# Fitting a helical minibinder to the aromatic face of a ferredoxin

Aromatic rings and charged side chains ask different things of a binding partner. Rings favor close, nonpolar company, while charges are costly to bury unless something replaces the water around them. This site, on the nitrite reductase/ring-hydroxylating ferredoxin subunit from Actinomadura luteofluorescens, posed both problems at once, with tryptophan, phenylalanine and histidine side chains lying beside a largely acidic patch.

The target sequence: MSADLRSTGGRTVLCAADDVPPGRMLRVVTGDAGPLLVSNVNGTIHVTDDTCTHAEASLSEGDLEADRVVCPVHWAEFDLATGKALCFPASRPLAVYRAVVEDGMVVAFLARRSA

The starting design, a 91-residue minibinder: SKRLSAEEARKKLRKDLKSIIEDKGLAIELANILIDAAEGLRYEKKVKVARKINRKLENALKEKNIKDKEILEKIMEVVKEFVDNMEAALQ

Modelled complex:
Amino acid sequence: MSADLRSTGGRTVLCAADDVPPGRMLRVVTGDAGPLLVSNVNGTIHVTDDTCTHAEASLSEGDLEADRVVCPVHWAEFDLATGKALCFPASRPLAVYRAVVEDGMVVAFLARRSA
Amino acid sequence: SKRLSAEEARKKLRKDLKSIIEDKGLAIELANILIDAAEGLRYEKKVKVARKINRKLENALKEKNIKDKEILEKIMEVVKEFVDNMEAALQ
């Protein structure tokens, strides 16, 4: 079950849902994808890129405030549901991936990342 | 390794911004805005103060039409260093 689900249709199994309790974030490194951020906002799982679009910083090392992540380097903020840059210095949105919780696992649908 | 006092951090901020920003009046204006906002570090969490600082910085840079990417990045690094220094000095 798990191996087929992870590979089928662009689906990637990222982590156990229990590893990301409410109010927490987890950085997940997959094979050929860049690092991803799994965040739990009041029971809702969001999956985004982990790399801040303003500077190459890990968002998992920052702060989760309600429904936004705050980058630890220059305090850029992003909406975790939409990826929208919420304040200067962020201007480019954070990539957001559709994700579901299946059989206790966080599963994301990753888009192609190369041009 | 030498930590800066609050006054040393403020002095360094003014010097660094004047070295980056051609309009010295603007550099001083930005420094004063940042220095005033950083007093919040005595009473508020760093993330709240940083959010206020970023909002004020964006407004000032936009008003003066500062868009050069390299200059903006240098300003952001100076601001980060200043906030970190003030956090250490005031807490």
């Amino acid at each position: 079950m798990s191996a087929d689900l992870r590979s089928t249709g662009g689906r990637t199994v990222l982590c156990a849902a229990d590893d990301v309790p409410p109010g927490r974030m987890l950085r997940v490194v997959t094979g050929d994808a860049g690092p991803l951020l799994v965040s739990n906002v009041n029971g809702t799982i969001h999956v985004t890129d982990d790399t801040c679009t303003h500077a190459e910083a890990s968002l998992s090392e920052g702060d989760l405030e309600a429904d936004r992540v705050v980058c630890p380097v220059h305090w850029a903020e992003f909406d975790l549901a939409t990826g929208k840059a919420l304040c200067f210095p962020a201007s480019r949105p954070l990539a957001v991936y559709r994700a579901v919780v299946e059989d206790g696992m966080v599963v994301a649908f990753l888009a192609r990342r190369s041009a | 390794s030498k930590r800066l006092s609050a006054e040393e951090a403020r002095k360094k901020l003014r010097k660094d911004l004047k070295s980056i920003i051609e309009d010295k009046g603007l550099a001083i204006e930005l420094a004063n805005i940042l220095i005033d906002a950083a007093e919040g570090l005595r009473y508020e969490k760093k993330v709240k103060v940083a959010r206020k600082i970023n909002r004020k910085l964006e407004n000032a840079l936009k008003e003066k039409n500062i868009k050069d990417k390299e200059i903006l990045e240098k300003i952001m690094e100076v601001v980060k260093e200043f906030v970190d220094n003030m956090e250490a000095a005031l807490q």

Every statement about binding here rests on a prediction, with structures and outcomes alike computed rather than measured.

In the starting model, the binder met the target with helices 3 and 4. Its Lys46, Ala50 and Val83 gathered around the target's Trp75, on a strand, while its Leu57, Glu58, Leu61 and Met76 lay against the target's Phe88, in a loop. Binder Asn54 hydrogen-bonded to the target backbone at His74 and Trp75, and binder Arg51 reached the acidic patch. A script chose the substitutions, and each mutant was made from the running best and compared with it.

## 1. Glu58→Leu

Glu58, on binder helix 3, rested against the target's Phe88. Replacing it with leucine brought a predicted loss, and the starting design remained the running best.

The mutant could not be placed on the target with confidence, so there were no new contacts to read. Leucine looks like a natural partner for a phenyl ring, but the result suggested that this position had a use for its carboxylate.

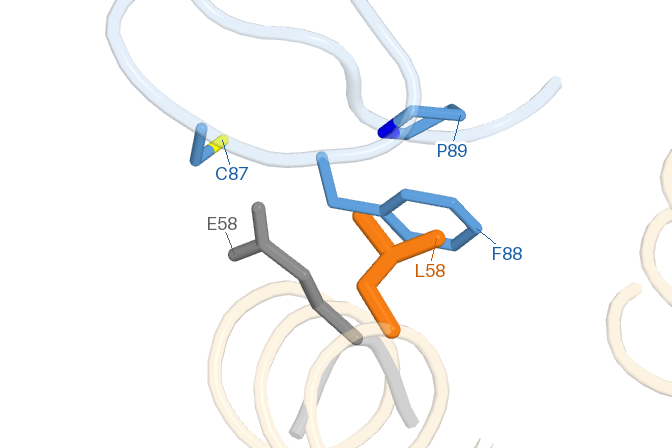
Glu58→Leu laid onto the earlier design's pose, with the old side chain in gray, the new one in orange and target Cys87, Phe88 and Pro89 in blue. Throughout, dashed lines are the polar contacts of just the one model drawn; the text goes by what most predictions agree on, which may be fewer bonds.

## 2. Leu57→Tyr

The neighboring binder residue, Leu57, also lay against target Phe88. Tyrosine in its place was predicted to weaken binding and was not kept.

Again, no reliable binding arrangement emerged. Aromatic rings can pair well when they have room to align, and one possibility is that the longer, rigid tyrosine did not fit the space that leucine had filled.

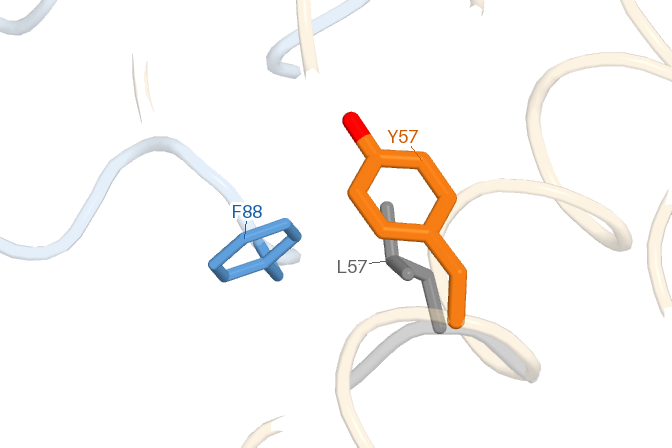
Leu57→Tyr beside the target's Phe88.

## 3. Gly40→Asp

Gly40 sat on binder helix 2 and had no consistent contact with the target. Changing it to aspartate left predicted binding about the same, so glycine stayed.

The aspartate found no steady partner either, although binder Lys80 lost its contact with target His74. The added charge was probably too far from the interface to matter.

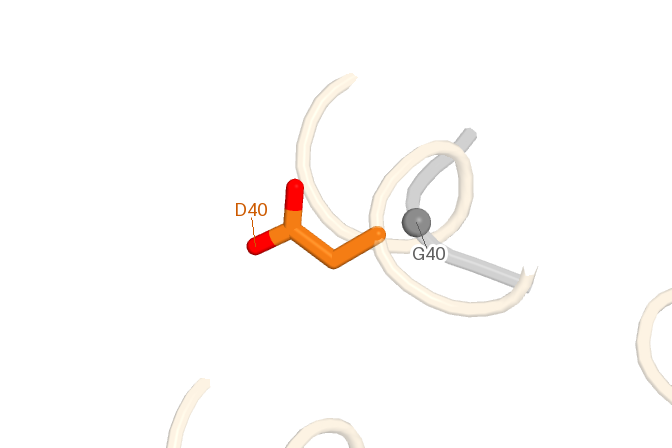
Gly40→Asp, with no target residue near enough to be drawn.

## 4. Arg51→Tyr

Arg51, on binder helix 3, formed salt bridges with the target's Glu65 and Glu77, while also lying near the like charge of target Arg68. Exchanging it for tyrosine gave a predicted loss, and the mutant was set aside.

The modelled complex was too uncertain to show what tyrosine touched. A bulky, neutral ring may have been a poor match for a cluster of charges that a flexible polar side chain could adapt to.

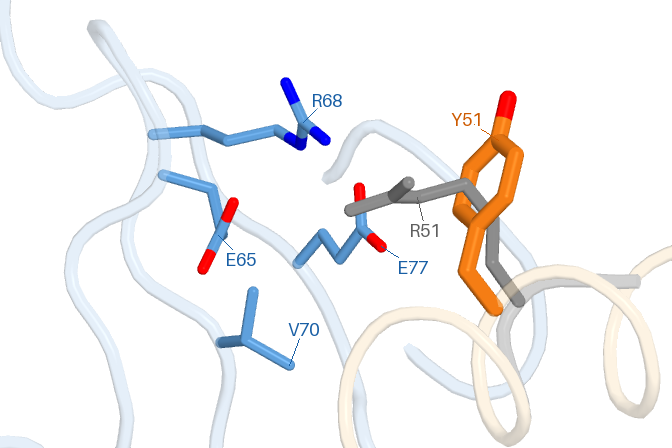
Arg51→Tyr among the target's Glu65, Arg68, Val70 and Glu77.

## 5. Ala50→Leu

The methyl group of Ala50, on binder helix 3, touched target Trp75. Enlarging the residue to leucine made no clear difference to predicted binding, and alanine was retained.

Leucine still met Trp75, and binder Lys80 now did too. However, binder Lys46 left that ring, binder Val47 left target Val70, and binder Arg51 lost its salt bridge to target Glu65. The extra bulk seemed to redistribute contacts without improving the overall fit.

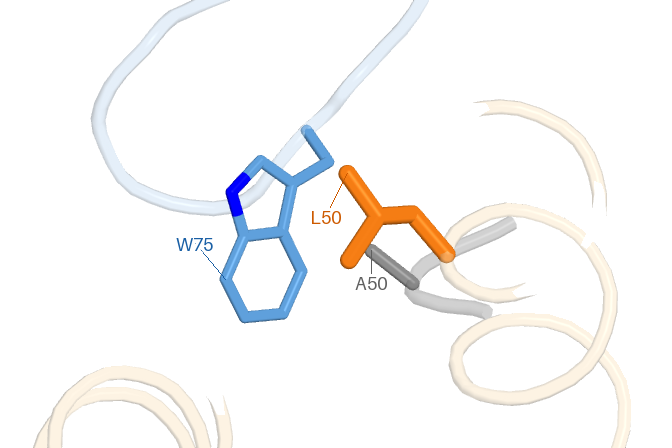
Ala50→Leu next to the target's Trp75.

## 6. Asp84→Val

Asp84, on binder helix 4, only grazed target Trp75. With valine there, predicted binding was essentially unchanged, and the running best stood.

Valine made no lasting contact with the target. Elsewhere, the backbone of binder Met76 gained a hydrogen bond to target His74, and binder Lys46 came away from Trp75. A nonpolar group presumably had little to offer at a position where it could not settle against the ring.

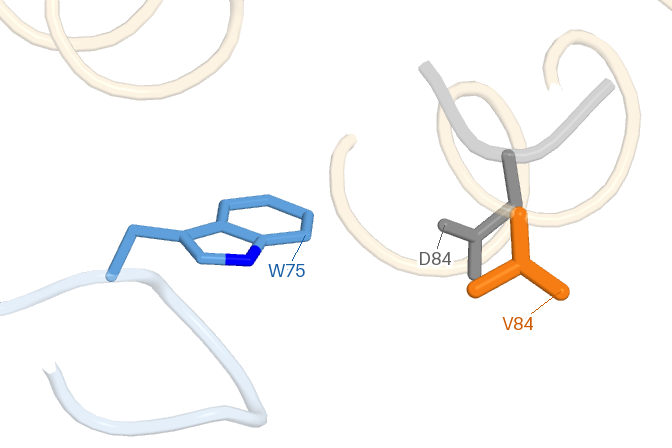
Asp84→Val shown with the target's Trp75.

## 7. Glu77→Phe

The binder's own Glu77, on helix 4, hydrogen-bonded to target His74. Substituting phenylalanine produced neither a predicted gain nor a predicted loss, and it was not carried forward.

The new ring merely brushed His74, and the hydrogen bond was gone. That bond may have been worth little, as often happens when water can satisfy both partners equally well.

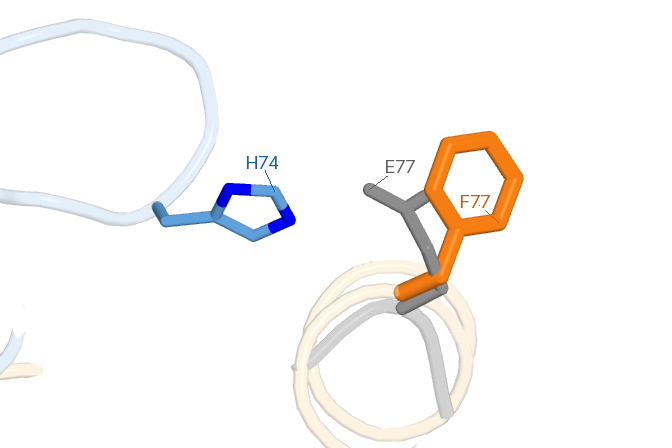
Binder Glu77→Phe near the target's His74.

## 8. Arg51→Gln

Glutamine replaced binder Arg51, removing the positive charge that paired with target Glu65 and Glu77 and sat close to target Arg68. Predicted binding held about level, so arginine remained.

Glutamine hydrogen-bonded to the same glutamates and leaned on target Val70 and Glu77, while binder Lys48 picked up a salt bridge to Glu65. Set beside the tyrosine mutant, this suggested that a flexible polar side chain mattered more here than the charge itself, at least with a lysine nearby to compensate.

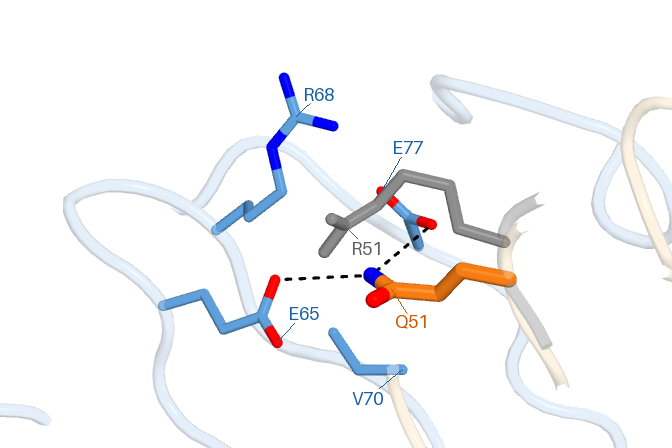
Arg51→Gln with the target's Glu65, Arg68, Val70 and Glu77.

## 9. Glu77→Ser

Binder Glu77, the hydrogen-bond partner of target His74, was cut back to serine. The change was neutral for predicted binding and was not adopted.

Serine made only marginal contact with the histidine. Since both a large ring and a small hydroxyl could stand in for it, glutamate appeared to contribute little at this position.

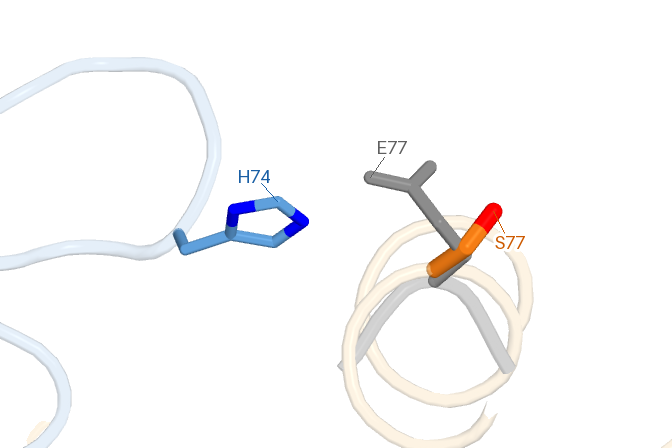
Binder Glu77→Ser beside the target's His74.

## 10. Glu77→Asp

Aspartate at binder position 77 put the carboxylate that had bonded to target His74 on a chain shorter by one methylene. This substitution was predicted to strengthen binding, and the mutant became the running best.

The hydrogen bond to His74 survived, and binder Lys80 shifted its packing from that histidine to target Trp75. Aspartate has fewer rotatable bonds to immobilize, so it may have made the same bond at a lower cost. That would fit with glutamate having done no better than residues that lacked the bond.

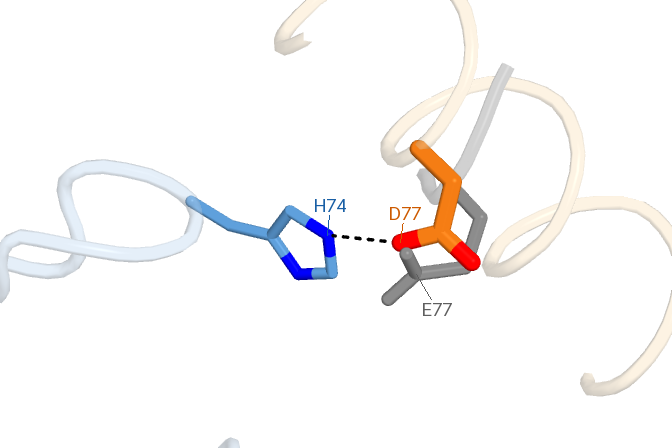
Binder Glu77→Asp alongside the target's His74.

## 11. Met76→Ala

In the new running best, Met76 on binder helix 4 touched the target's His54, His74, Phe88 and Pro89, all in loops. Trimming it to alanine brought a large predicted gain, and this mutant, which also carried Asp77, took over as the running best.

Alanine gave up His54 but still met His74, Phe88 and Pro89. On helix 3, binder Arg51 gained packing against target Glu65 and Val70, and binder Glu58 moved its packing from target Phe88 to Cys87. Changes this widespread suggested that methionine had been propping the surfaces apart, and that a smaller residue let the binder settle.

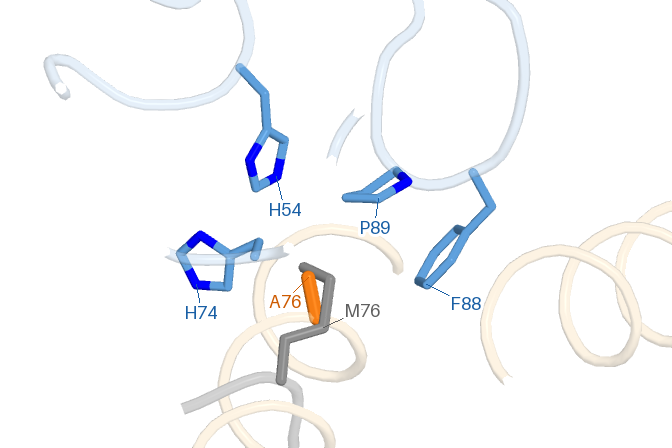
Met76→Ala amid the target's His54, His74, Phe88 and Pro89.

## 12. Glu73→Met

Glu73, on binder helix 4, had hydrogen-bonded to target His54 at the start but by now scarcely reached it. Methionine in its place left the binding prediction much as it was, and glutamate was kept.

The methionine did lie against His54. This contact was perhaps too exposed to repay the cost of ordering a long, flexible side chain.

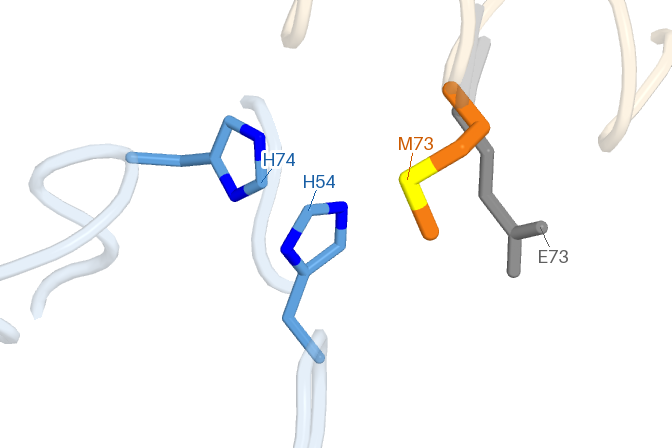
Glu73→Met with the target's His54 and His74.

## 13. Glu58→Trp

At this stage binder Glu58 touched target Cys87 and hydrogen-bonded to the backbone of target Phe88. Putting tryptophan there caused a large predicted loss, and the running best was unchanged.

The indole spread across the target's Ala85, Leu86, Cys87 and Phe88, and binder Asn54 also gained contact with Cys87, but the hydrogen bond from position 58 disappeared. Tryptophan, like leucine earlier, had no side-chain acceptor to offer a backbone amide. Broader contact apparently could not make up for losing that polar partner.

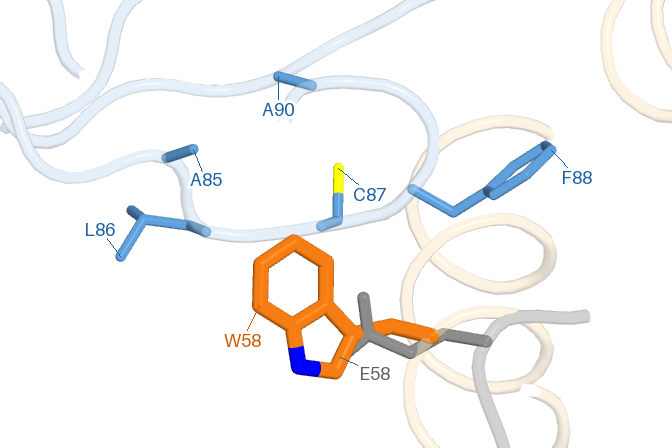
Glu58→Trp beside the target's Ala85, Leu86, Cys87, Phe88 and Ala90.

## 14. Leu72→Ala

Leu72, on binder helix 4, sat against target Phe88. Shortening it to alanine was predicted to weaken binding, so leucine stayed.

Alanine hardly reached the ring, and although binder Glu58 regained packing there, it evidently did not compensate. The substitution probably opened a gap in the nonpolar wall around Phe88.

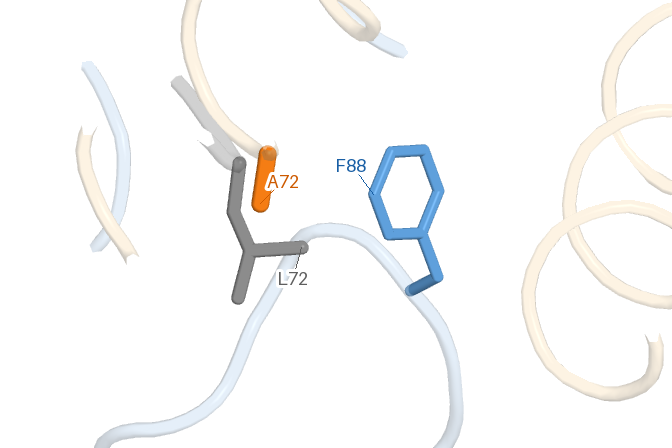
Leu72→Ala near the target's Phe88.

## 15. Asp84→Ala

Binder Asp84, still in glancing contact with target Trp75, was changed to alanine. Predicted binding showed no appreciable change, and the substitution was dropped.

Alanine had no stable target contact, and binder Lys80 slipped off Trp75. Together with the valine mutant, this pointed to position 84 lying outside the working interface.

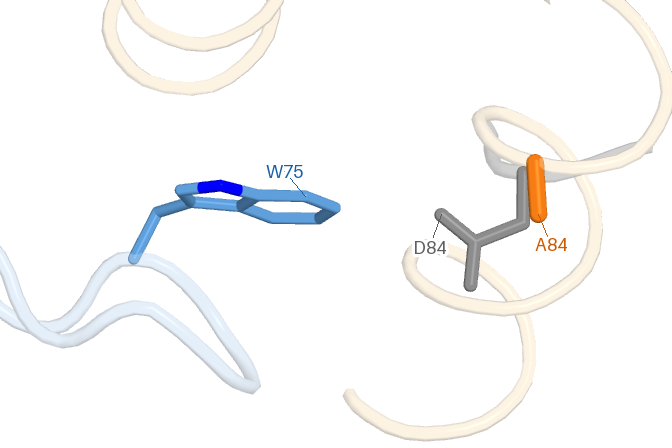
Asp84→Ala shown with the target's Trp75.

## 16. Val79→Ile

Val79, on binder helix 4, made only faint contact with target Trp75. Isoleucine, larger by a single carbon, led to a predicted loss and was not retained.

The isoleucine reached target Phe88, as did binder Glu58. Meanwhile binder Leu57 lost its contact with that ring, and binder Asn54 lost a hydrogen bond to the Phe88 backbone. The added carbon may have crowded a pocket that was already well filled.

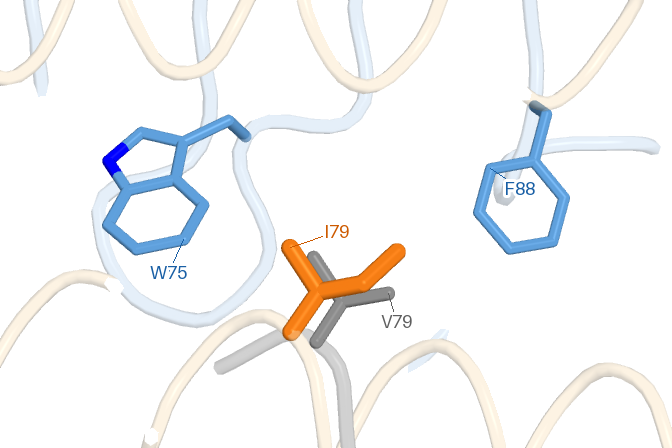
Val79→Ile with the target's Trp75 and Phe88.

## 17. Glu58→Asp

Binder Glu58, which lay against target Cys87 and bonded to the backbone of target Phe88, was shortened to aspartate. The result was a predicted gain, making this mutant the running best.

Aspartate preserved those interactions and added packing against Phe88, although binder Asn54 gave up its hydrogen bond to that residue's backbone. Unlike leucine and tryptophan, it kept the carboxylate, and its shorter reach plausibly allowed a snugger fit to the loop.

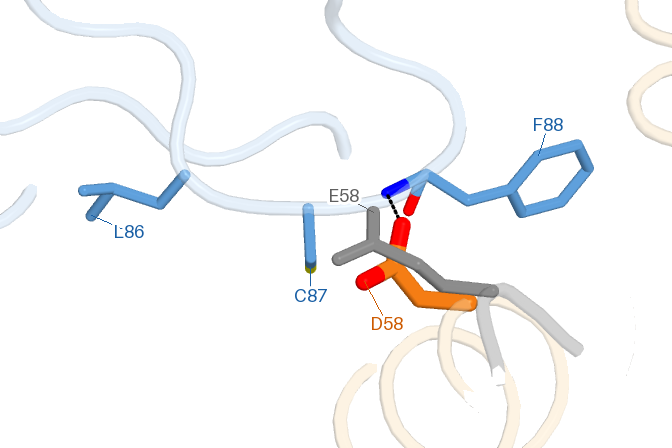
Glu58→Asp beside the target's Leu86, Cys87 and Phe88.

## What this target wants from a binder

The best design overall combined Glu77→Asp, Met76→Ala and Glu58→Asp, for a large predicted gain over the start. Each of these substitutions shortened a side chain.

The final sequence: SKRLSAEEARKKLRKDLKSIIEDKGLAIELANILIDAAEGLRYEKKVKVARKINRKLDNALKEKNIKDKEILEKIADVVKEFVDNMEAALQ

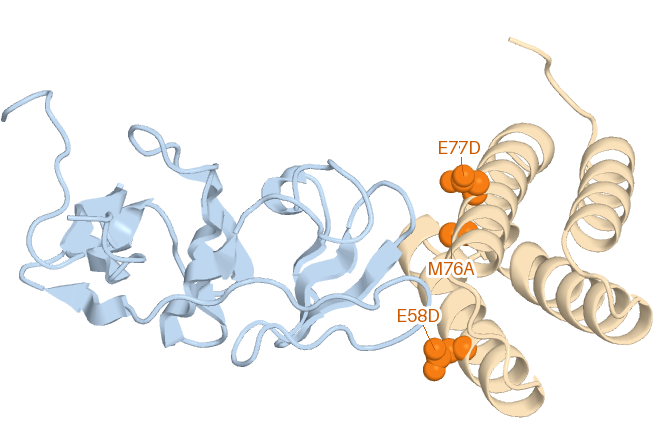
The whole final complex, with the target in pale blue, the binder in pale orange and the side chains that differ from the start as orange spheres.

The predictions favored a close but uncrowded nonpolar setting for the target's rings. In the confidently modelled final interface, binder Leu57, Leu61, Leu72 and Ile75 surrounded target Phe88, while binder Lys46, Ala50, Lys80 and Val83 covered target Trp75. Binder position 76, facing target His74 and Pro89, did much better with alanine than with methionine.

For polar contacts, the predictions favored short acidic side chains at binder positions 58 and 77, bonding to the target's Phe88 backbone and to its His74, respectively. Binder position 51 suited a flexible hydrogen-bond donor, arginine or glutamine, facing target Glu65 and Glu77, and binder Arg55 also paired with the latter. Binder Asn54 held the target backbone at His74 and Trp75, though no substitution tested its importance.

The changes tried at binder positions 40, 50, 73 and 84 made little difference. What the predictions disfavored was tyrosine at 51 or 57, a hydrophobic residue in place of the acid at 58, and disturbing the fit around target Phe88, whether by shrinking binder Leu72 or by enlarging binder Val79.